# A nanobody interface on a cysteine-rich CPCC domain

The site on this cysteine-rich CPCC domain-containing protein posed a mixed chemical problem. Aspartate-rich loops lay beside leucine, valine and aromatic side chains, so a binder had to cover nonpolar surface while leaving the nearby carboxylates with water or polar partners. All structures and binding outcomes described here were computed, not measured.

Target sequence: MDTLARVRCLCCGFKTLDIPDSLGLCPVCWWQDDGQDDSDADVVRGTVNGELSLAEARNNFQVYGAAHQRFVSHVRKPLAVEV

Starting nanobody: EVQLVESGGGLVQPGGSLRLSCAASGFTISNDLMYWVRQAPGKGLEWVATINGKRGTTYYVDSVKGRFTISRDNAKKSLYLQMNSLRAEDTAVYYCARINEYGGGPSDSLEAILYRGQGTLVTVSS

Here is the predicted structure of the unmutated complex.
């Protein structure tokens, strides 16, 4: 892997993504990187993440361990290298 | 309605160059993420390059870094992929793409989440 540093998922903060803005799907929280960041975290874009804003996904991760309660069965704990 | 039309593909020898074009209509490309993806014979879609219109940044899959350049021309509503130092493994149908506006859930499938044109064939053969 020539990318020396993995990219942190903006929802859960773990280094689960390879390249920014490339629609990476985080296996730890199930947030998909659609280019949303802190500057528009409250916006619901209505594309790959549906009705979730980044802010809501972050809150859901703190509560449920996933970007939304419906994703709890899809996710896994972060690997040591992803911390 | 949104339309993406790729062109510029053809047969080229290894080490050669091609410039792919994508004519976009039915939307403004200036502030959107746009992609080039490709599909080699018998394989799934592979992401190749991203241009972020909001930030003006570009990203590439490692296998094409230093050889391919994604760019766009907002006045012509066009996206480009300059491909240099072509290799046999670059043989594929190339598509320009954007995020599908269908409102579905997250997916690992590029086919499910991207809207793309009909593609343009690039064949790299000696």
């Amino acid at each position: 892997m020539d990318t020396l540093a993995r990219v942190r998922c903006l929802c859960c903060g773990f280094k689960t993504l390879d390249i920014p803005d490339s629609l990476g799907l985080c296996p730890v929280c199930w947030w998909q990187d659609d280019g949303q960041d802190d500057s528009d975290a409250d916006v619901v874009r209505g594309t790959v993440n549906g009705e979730l804003s980044l802010a809501e996904a972050r809150n859901n991760f703190q509560v449920y361990g996933a970007a939304h309660q419906r994703f709890v069965s899809h996710v896994r704990k972060p690997l040591a290298v992803e911390v | 309605e949104v339309q993406l039309v790729e062109s510029g593909g053809g047969l080229v020898q290894p080490g050669g160059s091609l410039r792919l074009s994508c004519a976009a209509s039915g939307f403004t490309i200036s502030n959107d993420l746009m992609y080039w993806v490709r599909q080699a014979p018998g394989k799934g879609l592979e992401w190749v390059a991203t241009i972020n219109g909001k930030r003006g940044t570009t990203y590439y899959v490692d296998s094409v870094k230093g050889r391919f350049t994604i760019s766009r021309d907002n006045a012509k509503k066009s996206l480009y992929l300059q491909m240099n130092s072509l290799r046999a493994e670059d043989t594929a149908v190339y598509y320009c793409a954007r995020i599908n506006e269908y409102g579905g859930g997250p997916s690992d499938s590029l086919e499910a989440i991207l809207y793309r044109g009909q593609g343009t064939l690039v064949t790299v053969s000696s």

Residues are numbered sequentially along each chain, not by an antibody convention. At the start, the nanobody's CDR1 and CDR2 loops surrounded target D21, while CDR3 covered target L23, W30, V48 and F71. Each trial mutated the incumbent, the best design up to that point, and was compared with it.

## CDR2 and the flanks of CDR3

In trial 1, introducing T50N+E101Q+G105F was predicted to leave binding about the same. In CDR2, N50 kept the contact with target D21 and added a hydrogen bond to its backbone. In CDR3, Q101 stayed peripheral and F105 formed a backbone-to-backbone hydrogen bond with target V48. The added bonds brought no evident net gain, and the starting design remained the incumbent.

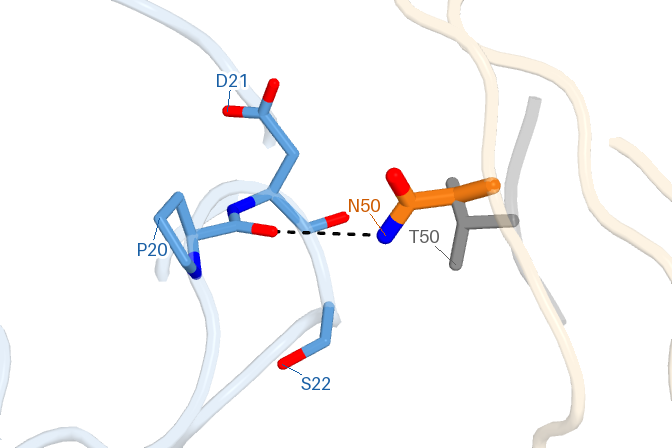
T50N beside target P20, D21 and S22, with the old side chain gray, the new one orange and target residues blue. Each close-up shows one of several predicted models, with close polar atoms joined by dashes; the text follows the consensus of the predictions, so the two can differ.

Trial 2 tried T50Q+E101T+D108W, and modelled binding dropped. T50 had rested against target D21, while E101 and D108 had only grazed target T47 and L25, respectively. The variant could not be placed reliably, and no single mutation could be blamed.

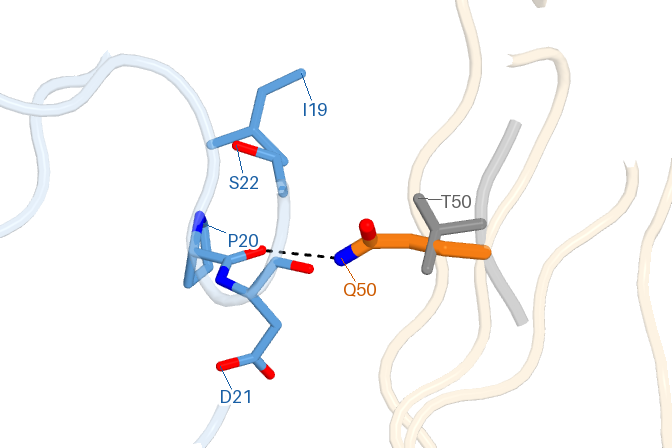
T50Q with target I19, P20, D21 and S22.

The R55K+D108N variant of trial 3 was predicted to bind far more tightly than the incumbent. K55 in CDR2 preserved the salt bridge to target D37. In CDR3, N108 settled against target L25, and I99 gained contact with target V48. Removing a charge beside a leucine on an acidic target may have eased burial, although neither mutation was tested alone. Both were carried forward.

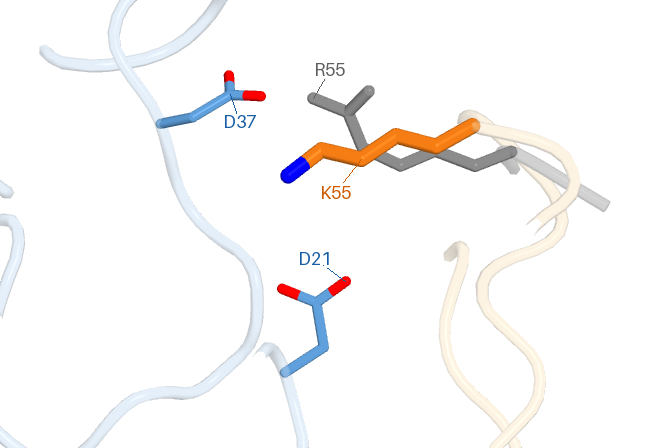
R55K with target D21 and D37.

Trial 4 evaluated I99G+Y102H+I113E, and the prediction was strongly unfavorable. Both CDR3 isoleucines had covered target L23 and V48, whereas Y102 had only brushed target G46. No dependable complex emerged. Stripping one nonpolar side chain and charging the other probably undermined this hydrophobic patch.

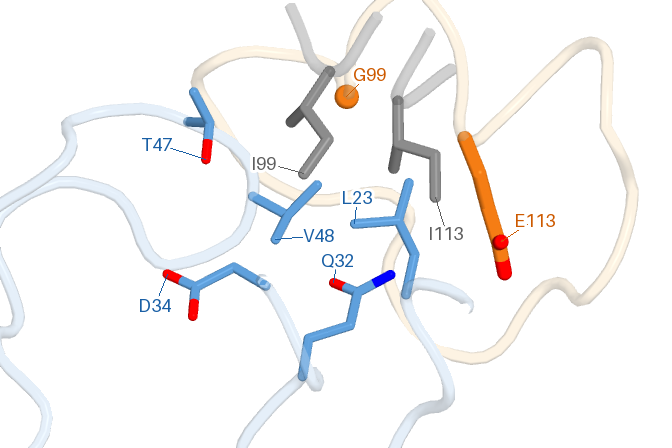
I99G and I113E with target L23, Q32, D34, T47 and V48.

In trial 5, the model indicated that T50R greatly weakened the interface. T50 had contacted target D21 and hydrogen-bonded to target S22; the arginine variant had no well-defined binding position. A positive charge might seem suited to an aspartate, but the space was probably too small for so long a side chain.

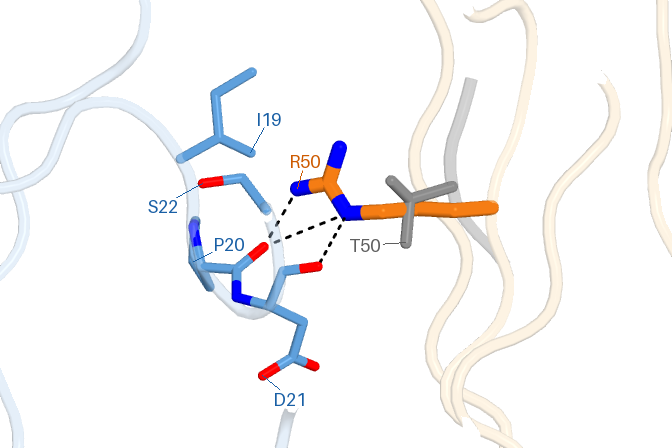
T50R with target I19, P20, D21 and S22.

## The middle of CDR3 and the rim around target D21

The binder bearing Y35L+P106I, in trial 6, was expected to hold the target far less well than the incumbent. Y35 in CDR1 had touched target L23 and hydrogen-bonded to the backbone of target D21. P106 in CDR3 had lain against target W30 and F71. The new geometry was uncertain, but leucine lacks tyrosine's reach and hydroxyl, and isoleucine lacks proline's rigid ring. Either loss could have mattered.

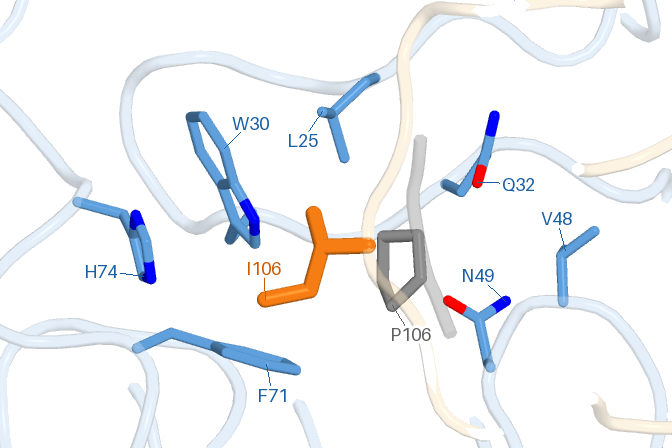
P106I with target residues including W30, Q32 and F71.

Introducing Y59M+P106W in trial 7 lowered predicted binding sharply. Y59 in CDR2 had lain along target I19, P20 and D21, and the variant yielded no trustworthy arrangement. Tryptophan may have been too bulky for proline's place against target W30 and F71, though its effect could not be separated from the methionine's.

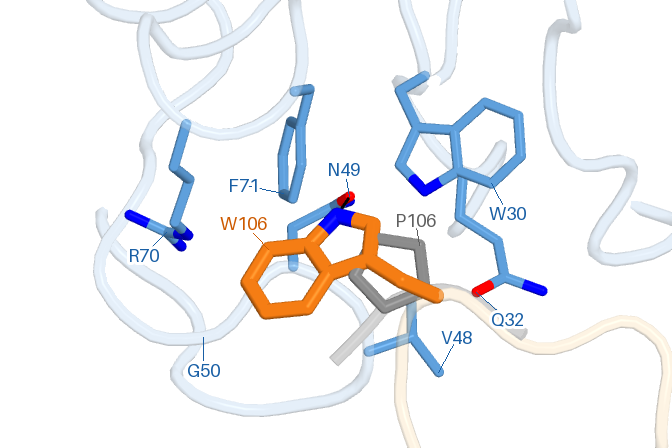
P106W with target residues including W30, N49 and F71.

Trial 8 tried S107E, and computed binding fell steeply. S107 in CDR3 had hydrogen-bonded to target Q32 through its backbone, which glutamate could in principle also do. The variant nevertheless found no reliable placement, suggesting that added bulk or negative charge was poorly tolerated here.

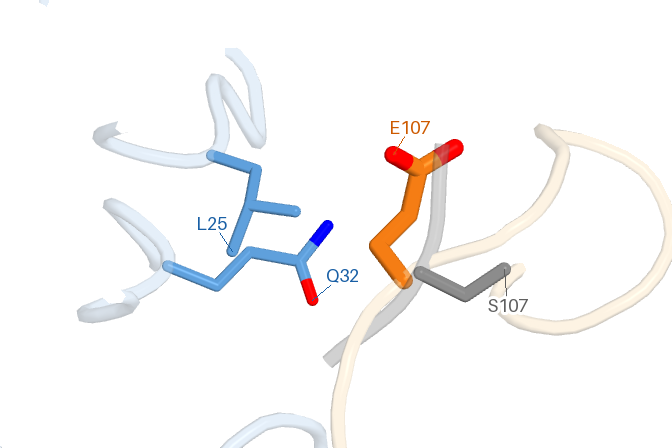
S107E with target L25 and Q32.

In trial 9, the D32Y variant was predicted to bind far less tightly than the incumbent. D32 in CDR1 had made no consistent contact with the target, and the variant's position was unresolved. The contacts did not explain this loss.

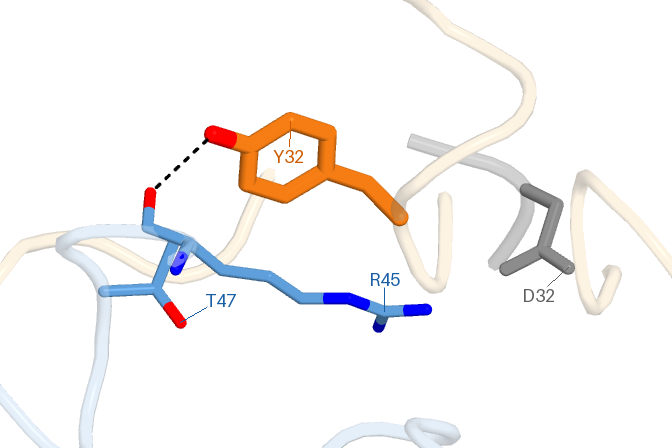
D32Y with target R45 and T47.

Trial 10 assessed L33E+T50K+N52K, and the computed verdict was strongly unfavorable. L33 in CDR1 and T50 in CDR2 had flanked target D21, while N52 had hydrogen-bonded to it. No convincing complex was obtained. The long lysines may have crowded this region, and E33 may have been repelled by target D21 and D34.

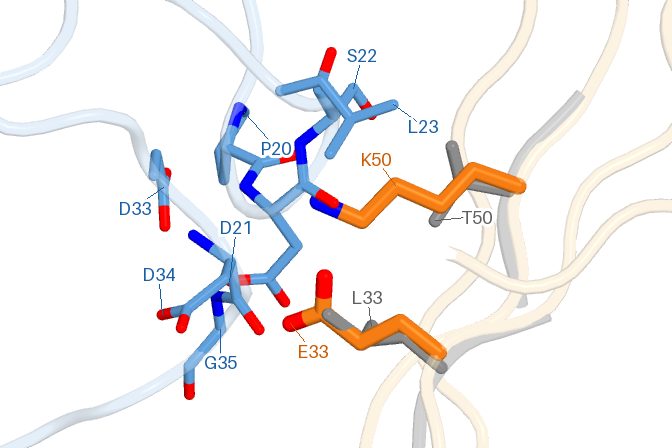
L33E and T50K, overlaid on the earlier design's pose, with target residues including D21, S22 and D34.

## CDR3 along the target's G46–V48 loop

According to the model, I99L strengthened the interface in trial 11. Leucine met the same target residues as isoleucine (L23, D34, T47 and V48), while binder Y35 lost its hydrogen bond to the target D21 backbone. The contacts alone did not account for the gain; moving the side-chain branch outward may have improved the fit. I99L joined the incumbent.

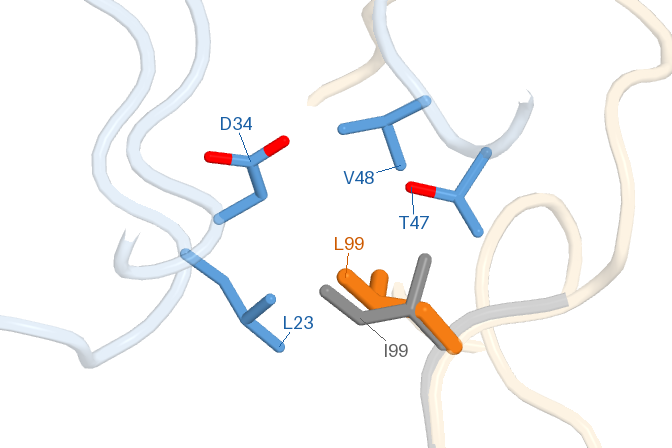
I99L with target L23, D34, T47 and V48.

In trial 12, the binder carrying K55Y+E101T+P106N was predicted to adhere far worse than the incumbent. K55 had formed salt bridges with target D21 and D37, whereas Y55 touched and hydrogen-bonded to D37, which also gained binder K54 as a salt-bridge partner. T101 remained marginal. N106 kept contact with target F71 and hydrogen-bonded to target N49 and the W30 backbone, but lost proline's packing against target W30 and Q32. The new polar bonds apparently did not repay what was lost.

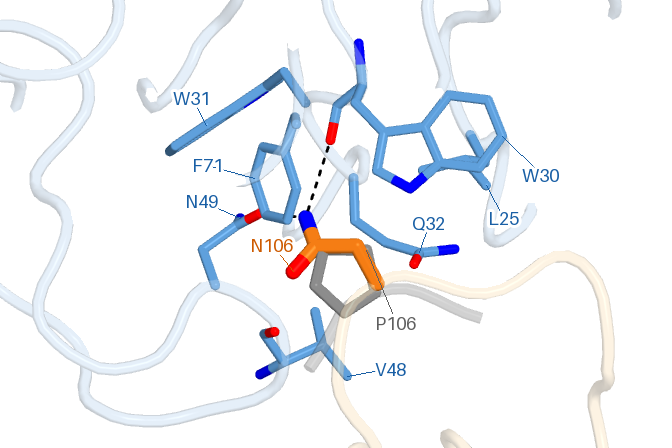
P106N with target residues including W30, Q32, N49 and F71.

Introducing L33S+N100R+Y102S in trial 13 raised predicted binding. S33 exchanged leucine's contact with target D21 and D34 for a hydrogen bond to D21. R100 stayed at the margin, and S102 gave up tyrosine's backbone bond to target G46 and its neighboring contacts. Elsewhere, binder T50 switched its hydrogen bond from target S22 to the D21 backbone, N52 bonded to the target G35 backbone, L110 reached target L23, and K55 lost its bridge to target D21. The benefit may have come from this broader resettling. All three mutations were retained.

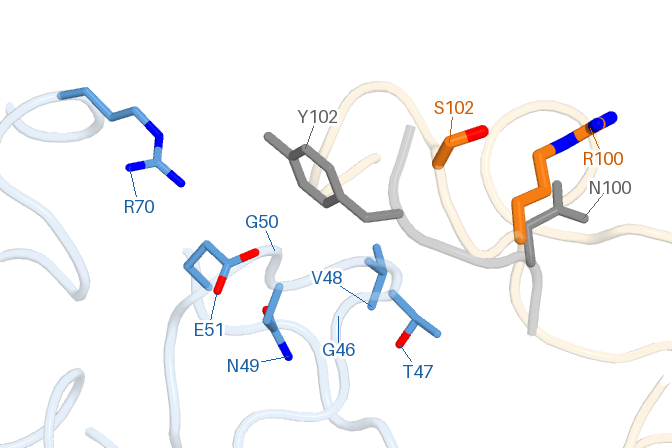
Y102S and N100R with target residues including G46, T47, V48 and N49.

## The target's I19–L23 segment

Trial 14 tested Y35M, and binding dropped markedly in the model. Methionine still touched target L23, but binder S33 lost its hydrogen bond to target D21, and binder Y59 lost contact with target I19. The tyrosine ring may therefore have helped keep the surrounding interface aligned.

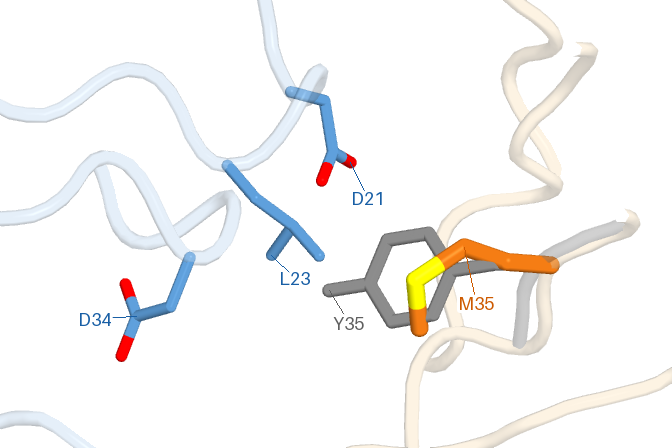
Y35M with target D21, L23 and D34.

The S33A+P106V variant of trial 15 was computed to bind much less tightly than the incumbent. Alanine removed the hydroxyl that had bonded to target D21, and valine replaced the proline lying against target W30, Q32 and F71. The resulting complex was ill defined. Every replacement of P106 had accompanied a large loss, suggesting a need for its ring, although none was made alone.

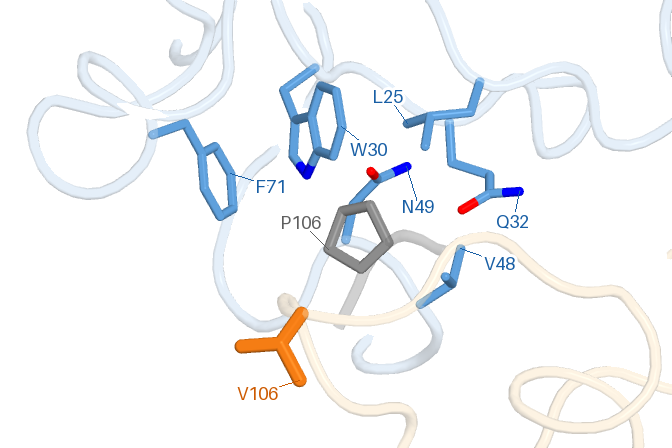
P106V, overlaid on the earlier design's pose, with target residues including W30, Q32 and F71.

Trial 16 evaluated Y59E, and the prediction was favorable. E59 kept tyrosine's contacts with target I19 and P20 but not D21. Binder S33 lost its bond to target D21, L99 lost contact with target D34, and framework D62 approached the like-charged target D18. These changes offered no clear explanation for the improvement. Y59E was carried forward.

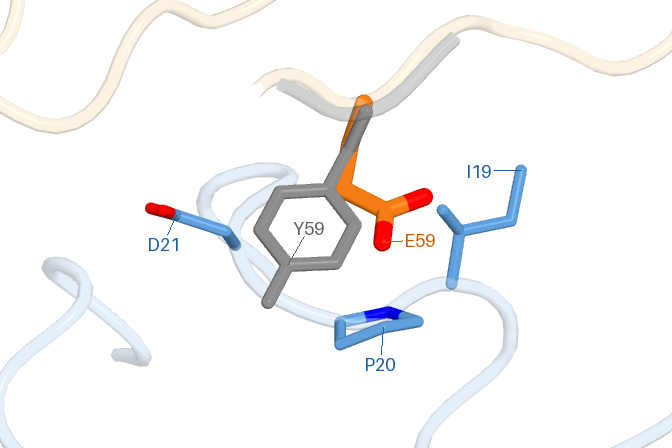
Y59E with target I19, P20 and D21.

In trial 17, the model indicated that L110K severely weakened the interface. L110 in CDR3 had leaned against target L23, and the lysine variant could not be positioned with any certainty. Bringing a charge into this nonpolar cluster probably carried a desolvation cost.

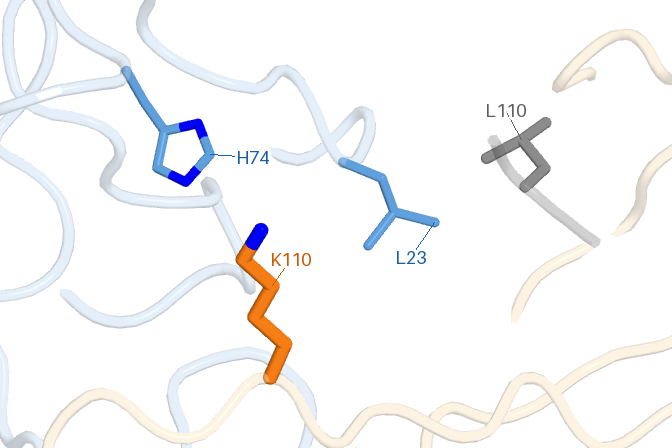
L110K, overlaid on the earlier design's pose, with target L23 and H74.

## The interface as a whole

The best design was the trial 16 variant, which carried L33S+R55K+Y59E+I99L+N100R+Y102S+D108N. It was predicted to bind far better than the start, and its interface was modelled with confidence.

Final sequence: EVQLVESGGGLVQPGGSLRLSCAASGFTISNDSMYWVRQAPGKGLEWVATINGKKGTTEYVDSVKGRFTISRDNAKKSLYLQMNSLRAEDTAVYYCARLRESGGGPSNSLEAILYRGQGTLVTVSS

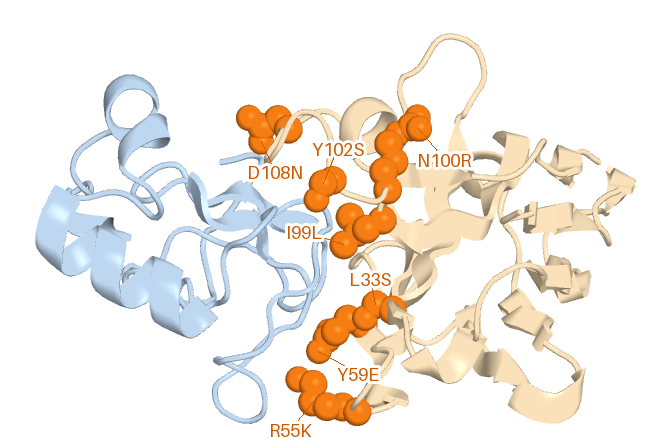
The whole final complex, with the target pale blue, the binder pale orange and side chains that differ from the start as orange spheres.

The predictions favored a nonpolar cover over target L23 and V48, supplied together by binder Y35, L99, L110, I113 and L114. Single mutations supported leucine over isoleucine at 99, tyrosine over methionine at 35 and leucine over lysine at 110. The best designs also kept P106 against target W30 and F71, a small S107 with its backbone bonded to target Q32, and a neutral N108 beside target L25.

At the acidic loops, the predictions favored compact polar side chains at binder positions 50 and 52, with a lysine at 55 paired to target D37. Glutamate was preferred to tyrosine at 59, which shared target I19 with framework W47.

The modelled losses argued against long side chains at binder position 50, charge in the nonpolar cluster, glutamate at 107, tyrosine at 32 and, less directly, any replacement of P106. Fit appeared to matter more than simply adding hydrogen bonds or positive charge against this acidic surface.